# Changing a minibinder against YeaD

The target is YeaD, an aldose 1-epimerase family protein from Enterobacterales.

Target sequence: MINKIFALPVNETISPVISRRQLDDLELIVIDHPQVKASVALQGAHLLSWKPAGEEEVLWLSNNTPFKQGVALRGGVPICWPWFGPSAQQGLPSHGFARNLPWTLEGHDEDDSGVMLTFALQHSAETMKLWPHEFTLYARFKLGKTCEIELEAHGEFETTSALHSYSTSAISRR

Starting binder: QVDVQARNDYGTSILILKTKKSYTFRLRLRLRADGTPQSFRVRRDGNEVEVRFDDDDDDDDTYVYVRFD

This is the structural model for those sequences.
């Protein structure tokens, strides 16, 4: 999967080490930095791959996961928000809606150690129909020899949030 | 009230934060290159908790529970 992502045509150069690409329905932010290769789908601000230089790919991603709008990706690090597990209401997705919607890339930066990305998701008419609460989310990734993932939430509500990482070494040891 | 649960199961990590009241929070997970969690941090309203995972805590099922107001 990671080799397929890095072979995709570049649709936009954001910086010398950050590009925007497309796989089927989904837009991807692709990082090719001397210290790290990585990729994040705009849908869900979903970290798909993280490969530090000199290491094997750390994250597991299903080879059969569809890159289709509104279909949650299988593997990587999904952001589950504003609930975890089955919804109390019939017809709503499991693990919230944040991973099923495209976020916006609001910022990026880079240094000798790696790349930093900031994604945002804000309430909309669509989210208000699913969950009638105003909110702002930020997802920040600091990617290099280590991986930091930060979810920041703003609003007046009760939530359950989850970050769930899938590792290639953990999967193989099972 | 904020409940935080962290679980490490053979390098598959899940960090769950459950909130009962309105507020702003930041939830940070840091991973090692082998995919295991190095630490997590929760920050809310100027309060902060950080938990670090040592290499000698490599039990198959590691659970951490944190509750704060």
């Amino acid at each position: 999967m990671i080799n397929k992502i890095f072979a995709l045509p570049v649709n936009e150069t954001i910086s010398p080490v950050i590009s925007r690409r497309q796989l089927d329905d989904l837009e991807l932010i692709v990082i090719d930095h001397p210290q790290v290769k990585a990729s994040v789908a705009l849908q869900g601000a979903h970290l798909l791959s993280w490969k530090p230089a000199g290491e094997e790919e750390v994250l597991w991603l299903s080879n059969n996961t569809p890159f289709k709008q509104g279909v949650a990706l299988r593997g990587g690090v999904p952001i589950c928000w504003p609930w975890f597990g089955p919804s109390a209401q019939q017809g709503l997705p499991s693990h919230g809606f944040a991973r099923n919607l495209p976020w916006t890339l609001e910022g990026h930066d880079e240094d000798d150690s790696g790349v930093m990305l900031t994604f945002a998701l804000q309430h909309s008419a669509e989210t208000m129909k699913l969950w009638p609460h105003e909110f702002t989310l930020y997802a920040r990734f600091k990617l290099g020899k280590t991986c930091e993932i930060e979810l920041e939430a703003h609003g007046e509500f009760e939530t359950t949030s989850a970050l769930h990482s899938y590792s290639t070494s953990a999967i193989s040891r099972r | 009230q904020v409940d935080v649960q962290a679980r490490n199961d053979y390098g598959t990590s899940i960090l769950i934060l459950k909130t009962k009241k309105s507020y702003t929070f930041r939830l940070r997970l840091r991973l090692r290159a082998d995919g295991t969690p190095q630490s997590f941090r929760v920050r809310r309203d100027g309060n902060e908790v950080e938990v670090r995972f040592d290499d000698d805590d490599d039990d198959d099922d590691t659970y951490v529970y944190v509750r704060f107001d």

All structures and outcomes here are computed predictions, not measurements.

## Leu31 to Gln

In the starting design, our first reference, binder Leu31 packs against target Cys147, and their backbones hydrogen-bond. What does glutamine do here?

Predicted affinity falls sharply, and no reliable binding arrangement emerges. A polar amide probably suits this hydrophobic contact poorly.

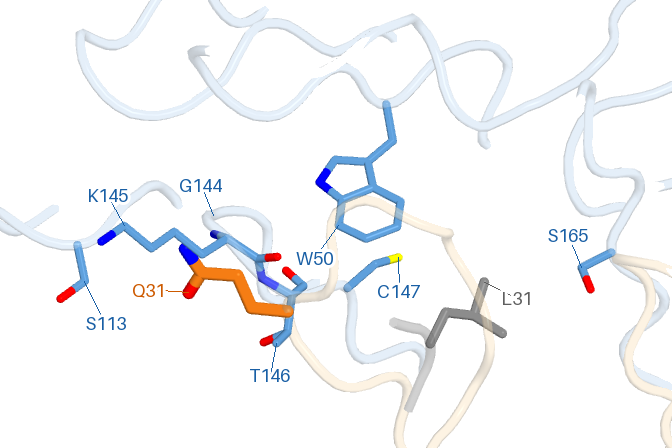
Leu31 to Gln overlaid on the reference pose near target Trp50 and Cys147, with the old side chain gray, the new one orange and target residues blue. Only one of the repeated predictions is pictured each time, with dashes for its possible hydrogen bonds; the text counts only contacts that most of the models share.

## Gly35 to Val

Gly35, in a binder loop, only grazes target Val58 and Ser167. How does valine fare?

It is predicted to weaken binding greatly, leaving the binder's placement uncertain. The loop may need glycine's small size or backbone freedom.

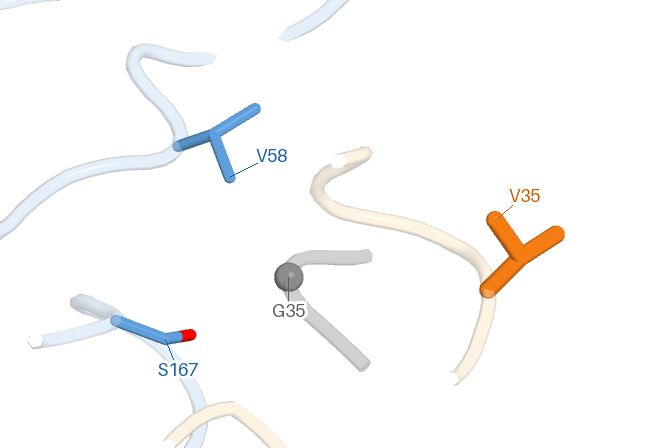
Gly35 to Val overlaid on the reference pose near target Val58 and Ser167.

## Leu27 to Met

Binder Leu27 pairs its backbone with target Leu151 and packs against target Leu163. What happens with methionine?

The candidate outperforms in silico and becomes the reference. Met27 keeps those contacts and adds packing against target Leu151, Ser161 and Ala162, suggesting that a longer, flexible side chain fills the space better. Binder Leu31 shifts its packing to target Trp50.

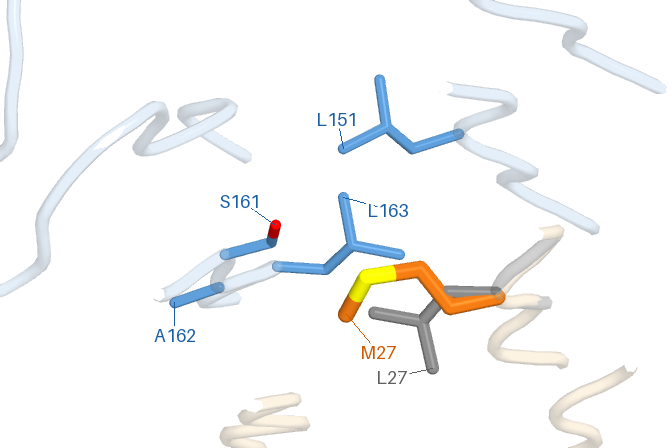
Leu27 to Met with target Leu151, Ser161, Ala162 and Leu163.

## Thr12 to Val and Arg30 to Gln

Binder Thr12 rests on target His164 and Tyr166, while Arg30 forms a salt bridge with target Glu148. What follows from changing both?

The pair is predicted to impair binding. Both new residues barely reach the target. Lost packing or lost charge pairing could be responsible, and this candidate cannot separate them.

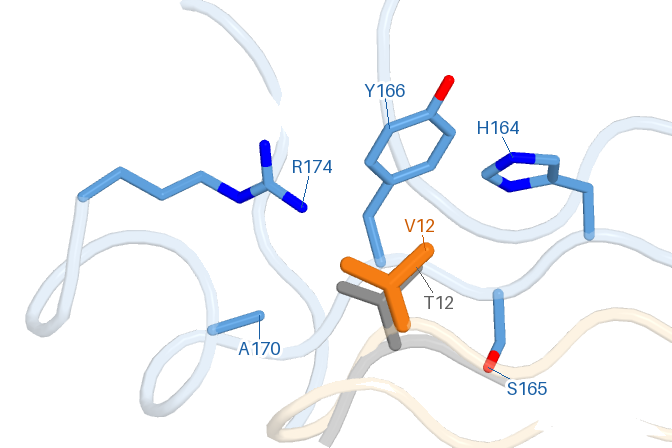
Thr12 to Val with target His164, Ser165 and Tyr166.

## Arg32 to Ser

Binder Arg32 lies in a loop, brushing target Trp50 and Val58. Does serine make a difference?

Predicted affinity falls. Serine brushes the same residues, so local contacts do not explain the result. Farther away, binder Lys20 loses its salt bridge with target Glu158.

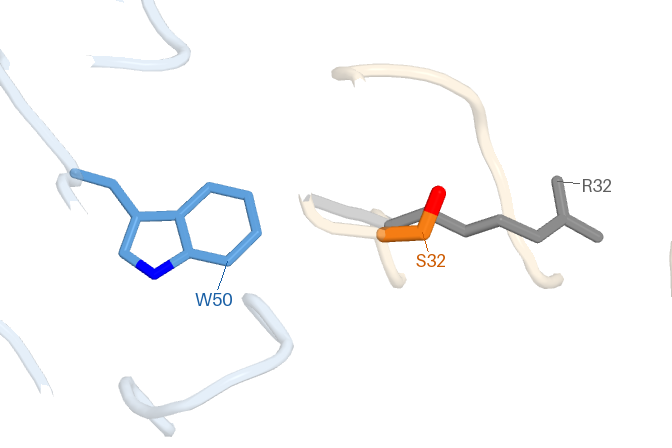
Arg32 to Ser beside target Trp50.

## Leu17 to Ala and Leu29 to Ile

Binder Leu17 and Leu29 pair their backbones with target Ser161 and Ile149, respectively, and Leu29 also packs against target Leu163. How do alanine and isoleucine compare?

Together they are predicted to strengthen binding, and both enter the reference. The contacts persist, and Ile29 adds packing against target Ile149. Its branched shape may fit better, though neither change is tested alone.

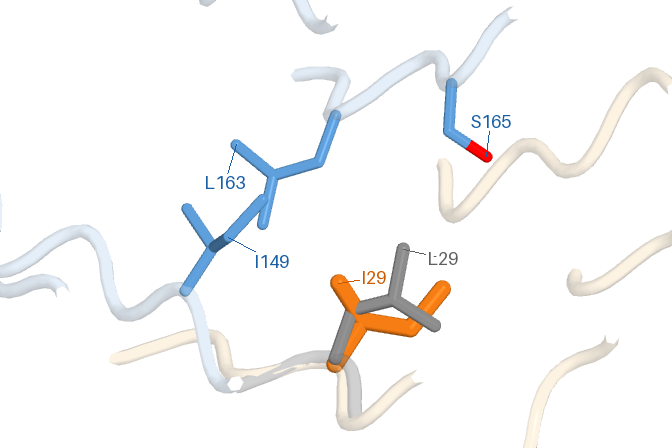
Leu29 to Ile with target Ile149 and Leu163.

## Lys21 to Met

Lys21, in a binder loop, lies against target Glu156 and Phe157. What if it becomes uncharged methionine?

Predicted affinity holds about level, so the reference stays. Met21 packs against target Ala153, His154, Gly155 and Phe157, but broader contact brings no evident benefit.

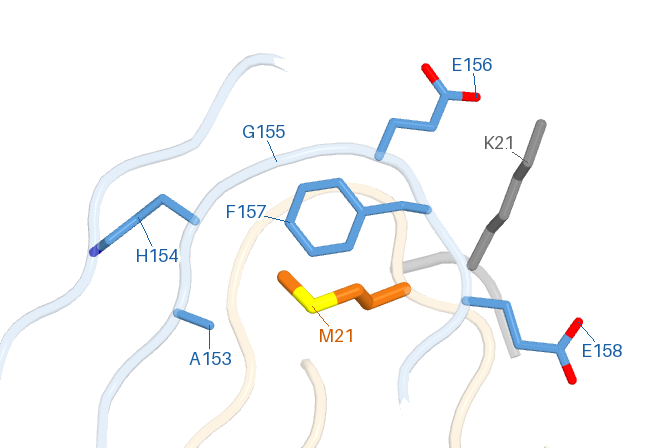
Lys21 to Met beside target Ala153 through Glu158.

## Phe25 to Asn

Binder Phe25 shares a backbone hydrogen bond with target Ala153. What does swapping its ring for an amide do?

The candidate performs much like the reference in silico. Asn25 keeps the bond, which suggests that the backbone matters more than the ring.

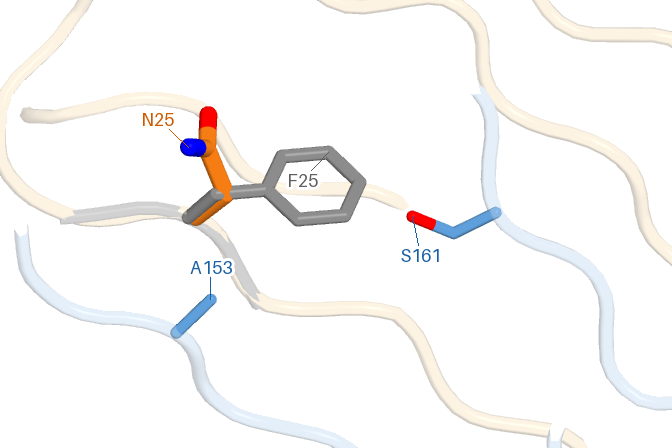
Phe25 to Asn with target Ala153 and Ser161.

## Arg26 to Trp

Binder Arg26 forms a salt bridge with target Glu152 but sits near the target's positive Arg140. How does tryptophan fare?

Predicted binding barely moves. Trp26 packs against target Glu150 and Glu152 and hydrogen-bonds to Glu150. These contacts, with relief from repulsion, may offset the lost bridge.

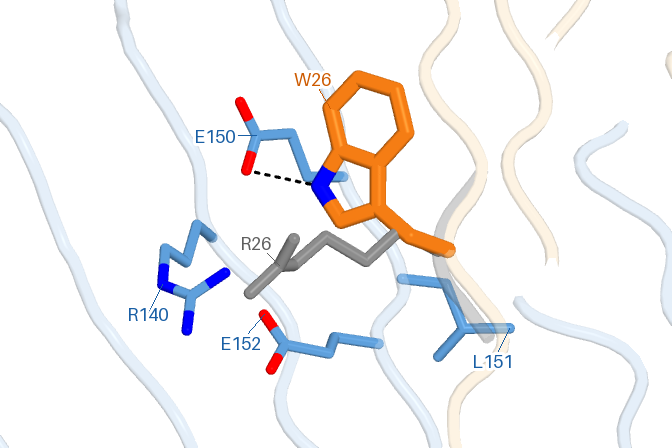
Arg26 to Trp with target Arg140, Glu150 and Glu152.

## Ala17 to Val

Binder Ala17 meets target Ser161 backbone to backbone. Does a larger side chain matter?

Predicted affinity is essentially unchanged, and alanine stays. Valine makes the same bond without packing against the target, so its extra bulk apparently adds little.

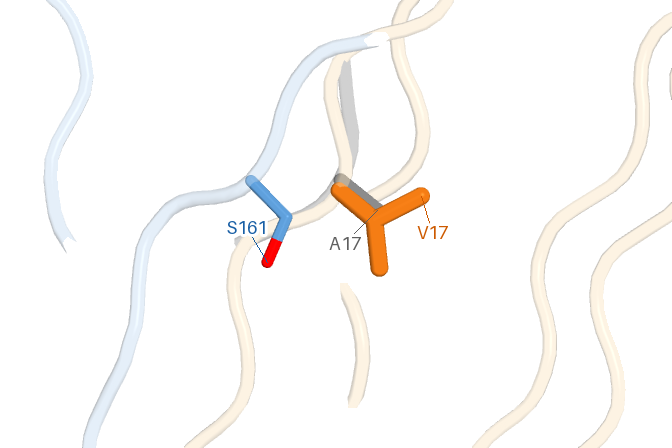
Ala17 to Val beside target Ser161.

## Lys21 to Asp

Binder Lys21 still packs against target Glu156 and Phe157. What does reversing its charge do?

In silico, the candidate roughly matches the reference. Asp21 only skims target Phe157, so lysine's packing seems dispensable.

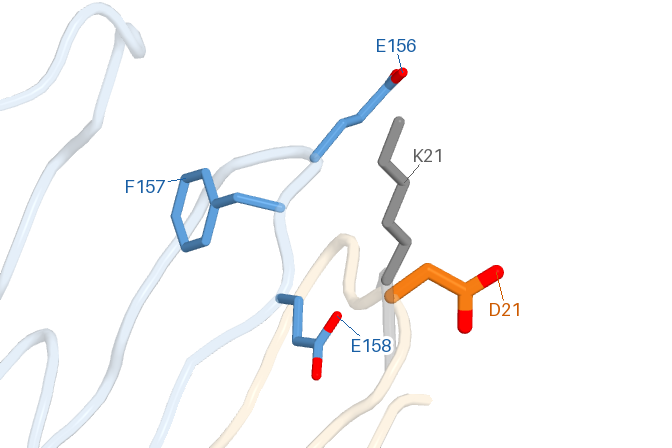
Lys21 to Asp with target Glu156, Phe157 and Glu158.

## Lys21 to Glu

And if the longer glutamate replaces binder Lys21 beside target Glu156 and Phe157?

Predicted binding stays about the same. Glu21 forms a backbone hydrogen bond with target Phe157. This position appears to tolerate positive, negative and neutral side chains.

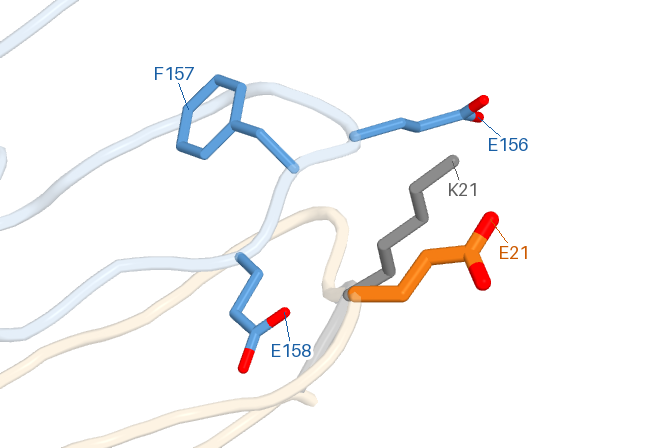
Lys21 to Glu with target Glu156, Phe157 and Glu158.

## Leu15 to Tyr and Met27 to Val

Binder Leu15 pairs its backbone with target Leu163, while Met27 nestles among target Leu151, Ser161, Ala162 and Leu163. What happens when one grows and the other shrinks?

The candidate underperforms badly in silico. Tyr15 gains packing against target Leu163, but Val27 keeps only its backbone bond. Valine is plausibly too short, although the bulky tyrosine may share the blame.

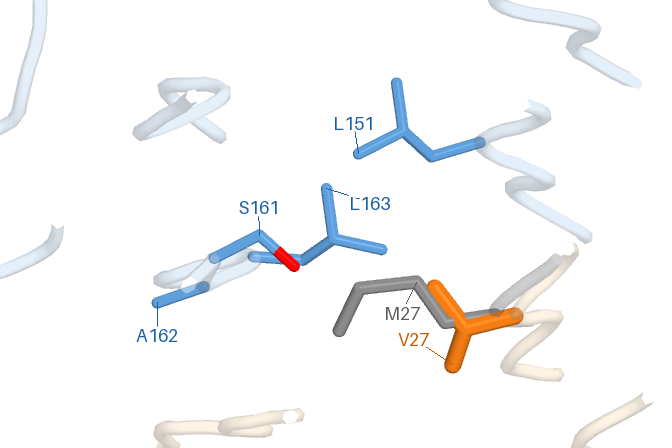
Met27 to Val with target Leu151, Ser161, Ala162 and Leu163.

## Ile16 to Met and Gly35 to Met

Binder Ile16 packs against target Phe84, and Gly35 lightly touches target Val58 and Ser167. How does methionine do at both?

The changes are predicted to diminish binding severely. Met16 retains its contact, while Met35 presses against target Val58, Leu59, Ser165 and Ser167. Binder Leu31 loses its packing on target Trp50. Given the earlier valine result, replacing glycine is the likelier cause, but Met16 is not cleared.

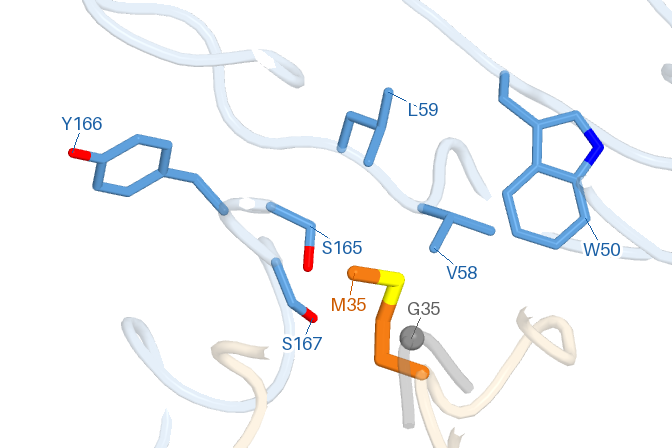
Gly35 to Met with target Val58, Leu59, Ser165 and Ser167.

## Ser13 to Val

Ser13, on a binder strand, hydrogen-bonds through its backbone to target Ser165. What is the effect of valine?

It is predicted to boost binding and joins the reference. Val13 keeps the backbone pairing, and binder Arg28 gains a salt bridge with target Glu150. Valine makes no new contact itself, but its preference for strands may steady this segment.

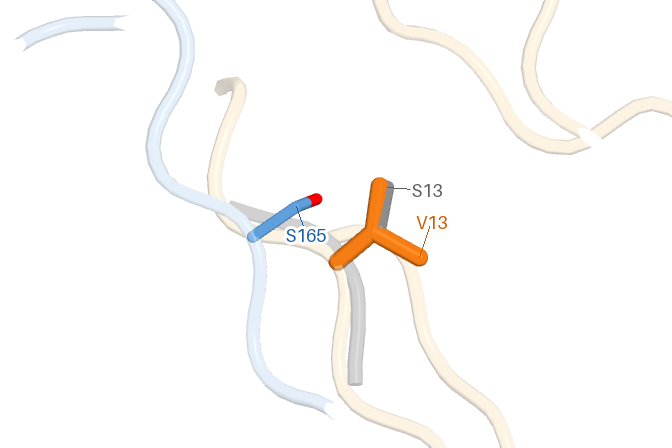
Ser13 to Val beside target Ser165.

## Thr19 to Tyr and Phe25 to Asn

Binder Thr19 hydrogen-bonds to target Thr159 through both backbone and side chain, while Phe25 pairs with target Ala153. What do tyrosine and asparagine do together?

Predicted affinity hardly shifts, and neither is kept. Both backbone pairings survive, so threonine's side-chain bond seems nonessential.

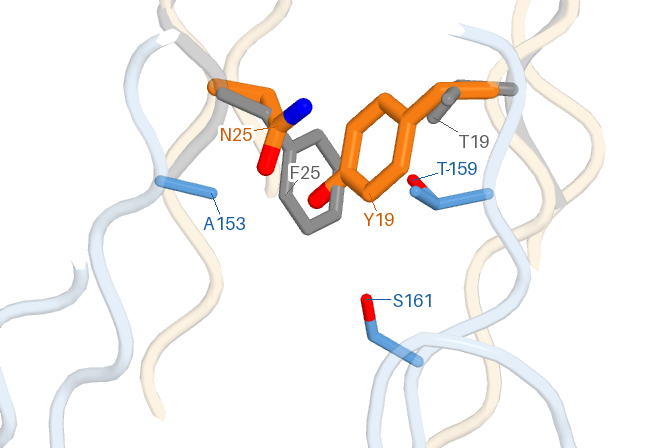
Thr19 to Tyr and Phe25 to Asn with target Ala153, Thr159 and Ser161.

## Arg30 to Lys

Binder Arg30 packs against target Thr146 and forms a salt bridge with target Glu148. How does lysine compare?

The two are about even in silico, and arginine stays. Lys30 preserves both interactions, so either positive side chain appears to serve.

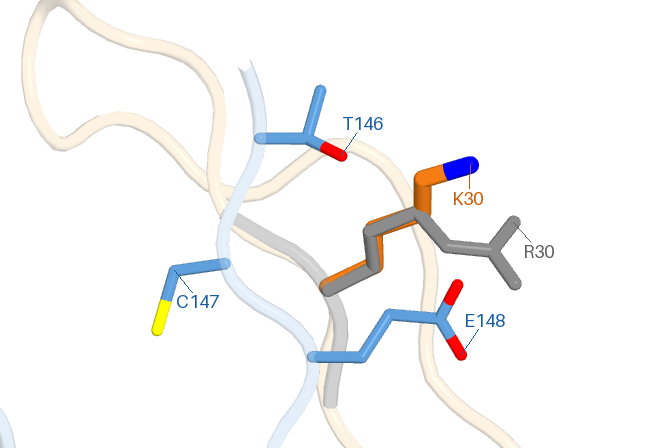
Arg30 to Lys with target Thr146, Cys147 and Glu148.

## What the predictions favor

The best design carries Ser13 to Val, Leu17 to Ala, Leu27 to Met and Leu29 to Ile. It far outperforms the start in silico, with a confidently modelled interface.

Final binder: QVDVQARNDYGTVILIAKTKKSYTFRMRIRLRADGTPQSFRVRRDGNEVEVRFDDDDDDDDTYVYVRFD

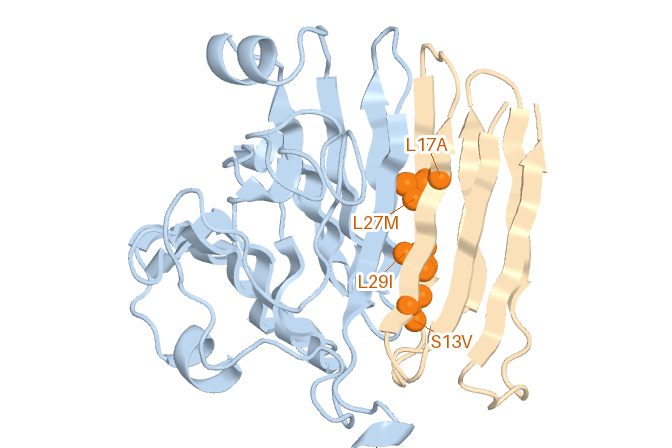
The final complex, with the target pale blue, the binder pale orange and changed side chains as orange spheres.

The predictions favor two binder strands that pair with target strands. Binder positions 13, 15, 17 and 19 follow the target from Ser165 to Thr159, while 25, 27, 29 and 31 follow it from Ala153 to Cys147.

Hydrophobic side chains suit the center and its flank: methionine at binder position 27, isoleucine at 29 against target Leu163, and leucine at 31 against target Trp50. Strand-forming valine suits 13. Positive residues at 28 and 30 complement target Glu148 and Glu150, though the bridges from 28 come and go. Binder positions 17, 19, 21, 25 and 26 tolerate the alternatives tried.

The models argue against glutamine at binder position 31, serine at 32 and bulk in place of Gly35. Shortening Met27 or replacing Thr12 and Arg30 with valine and glutamine also looks risky, though that evidence comes from paired changes.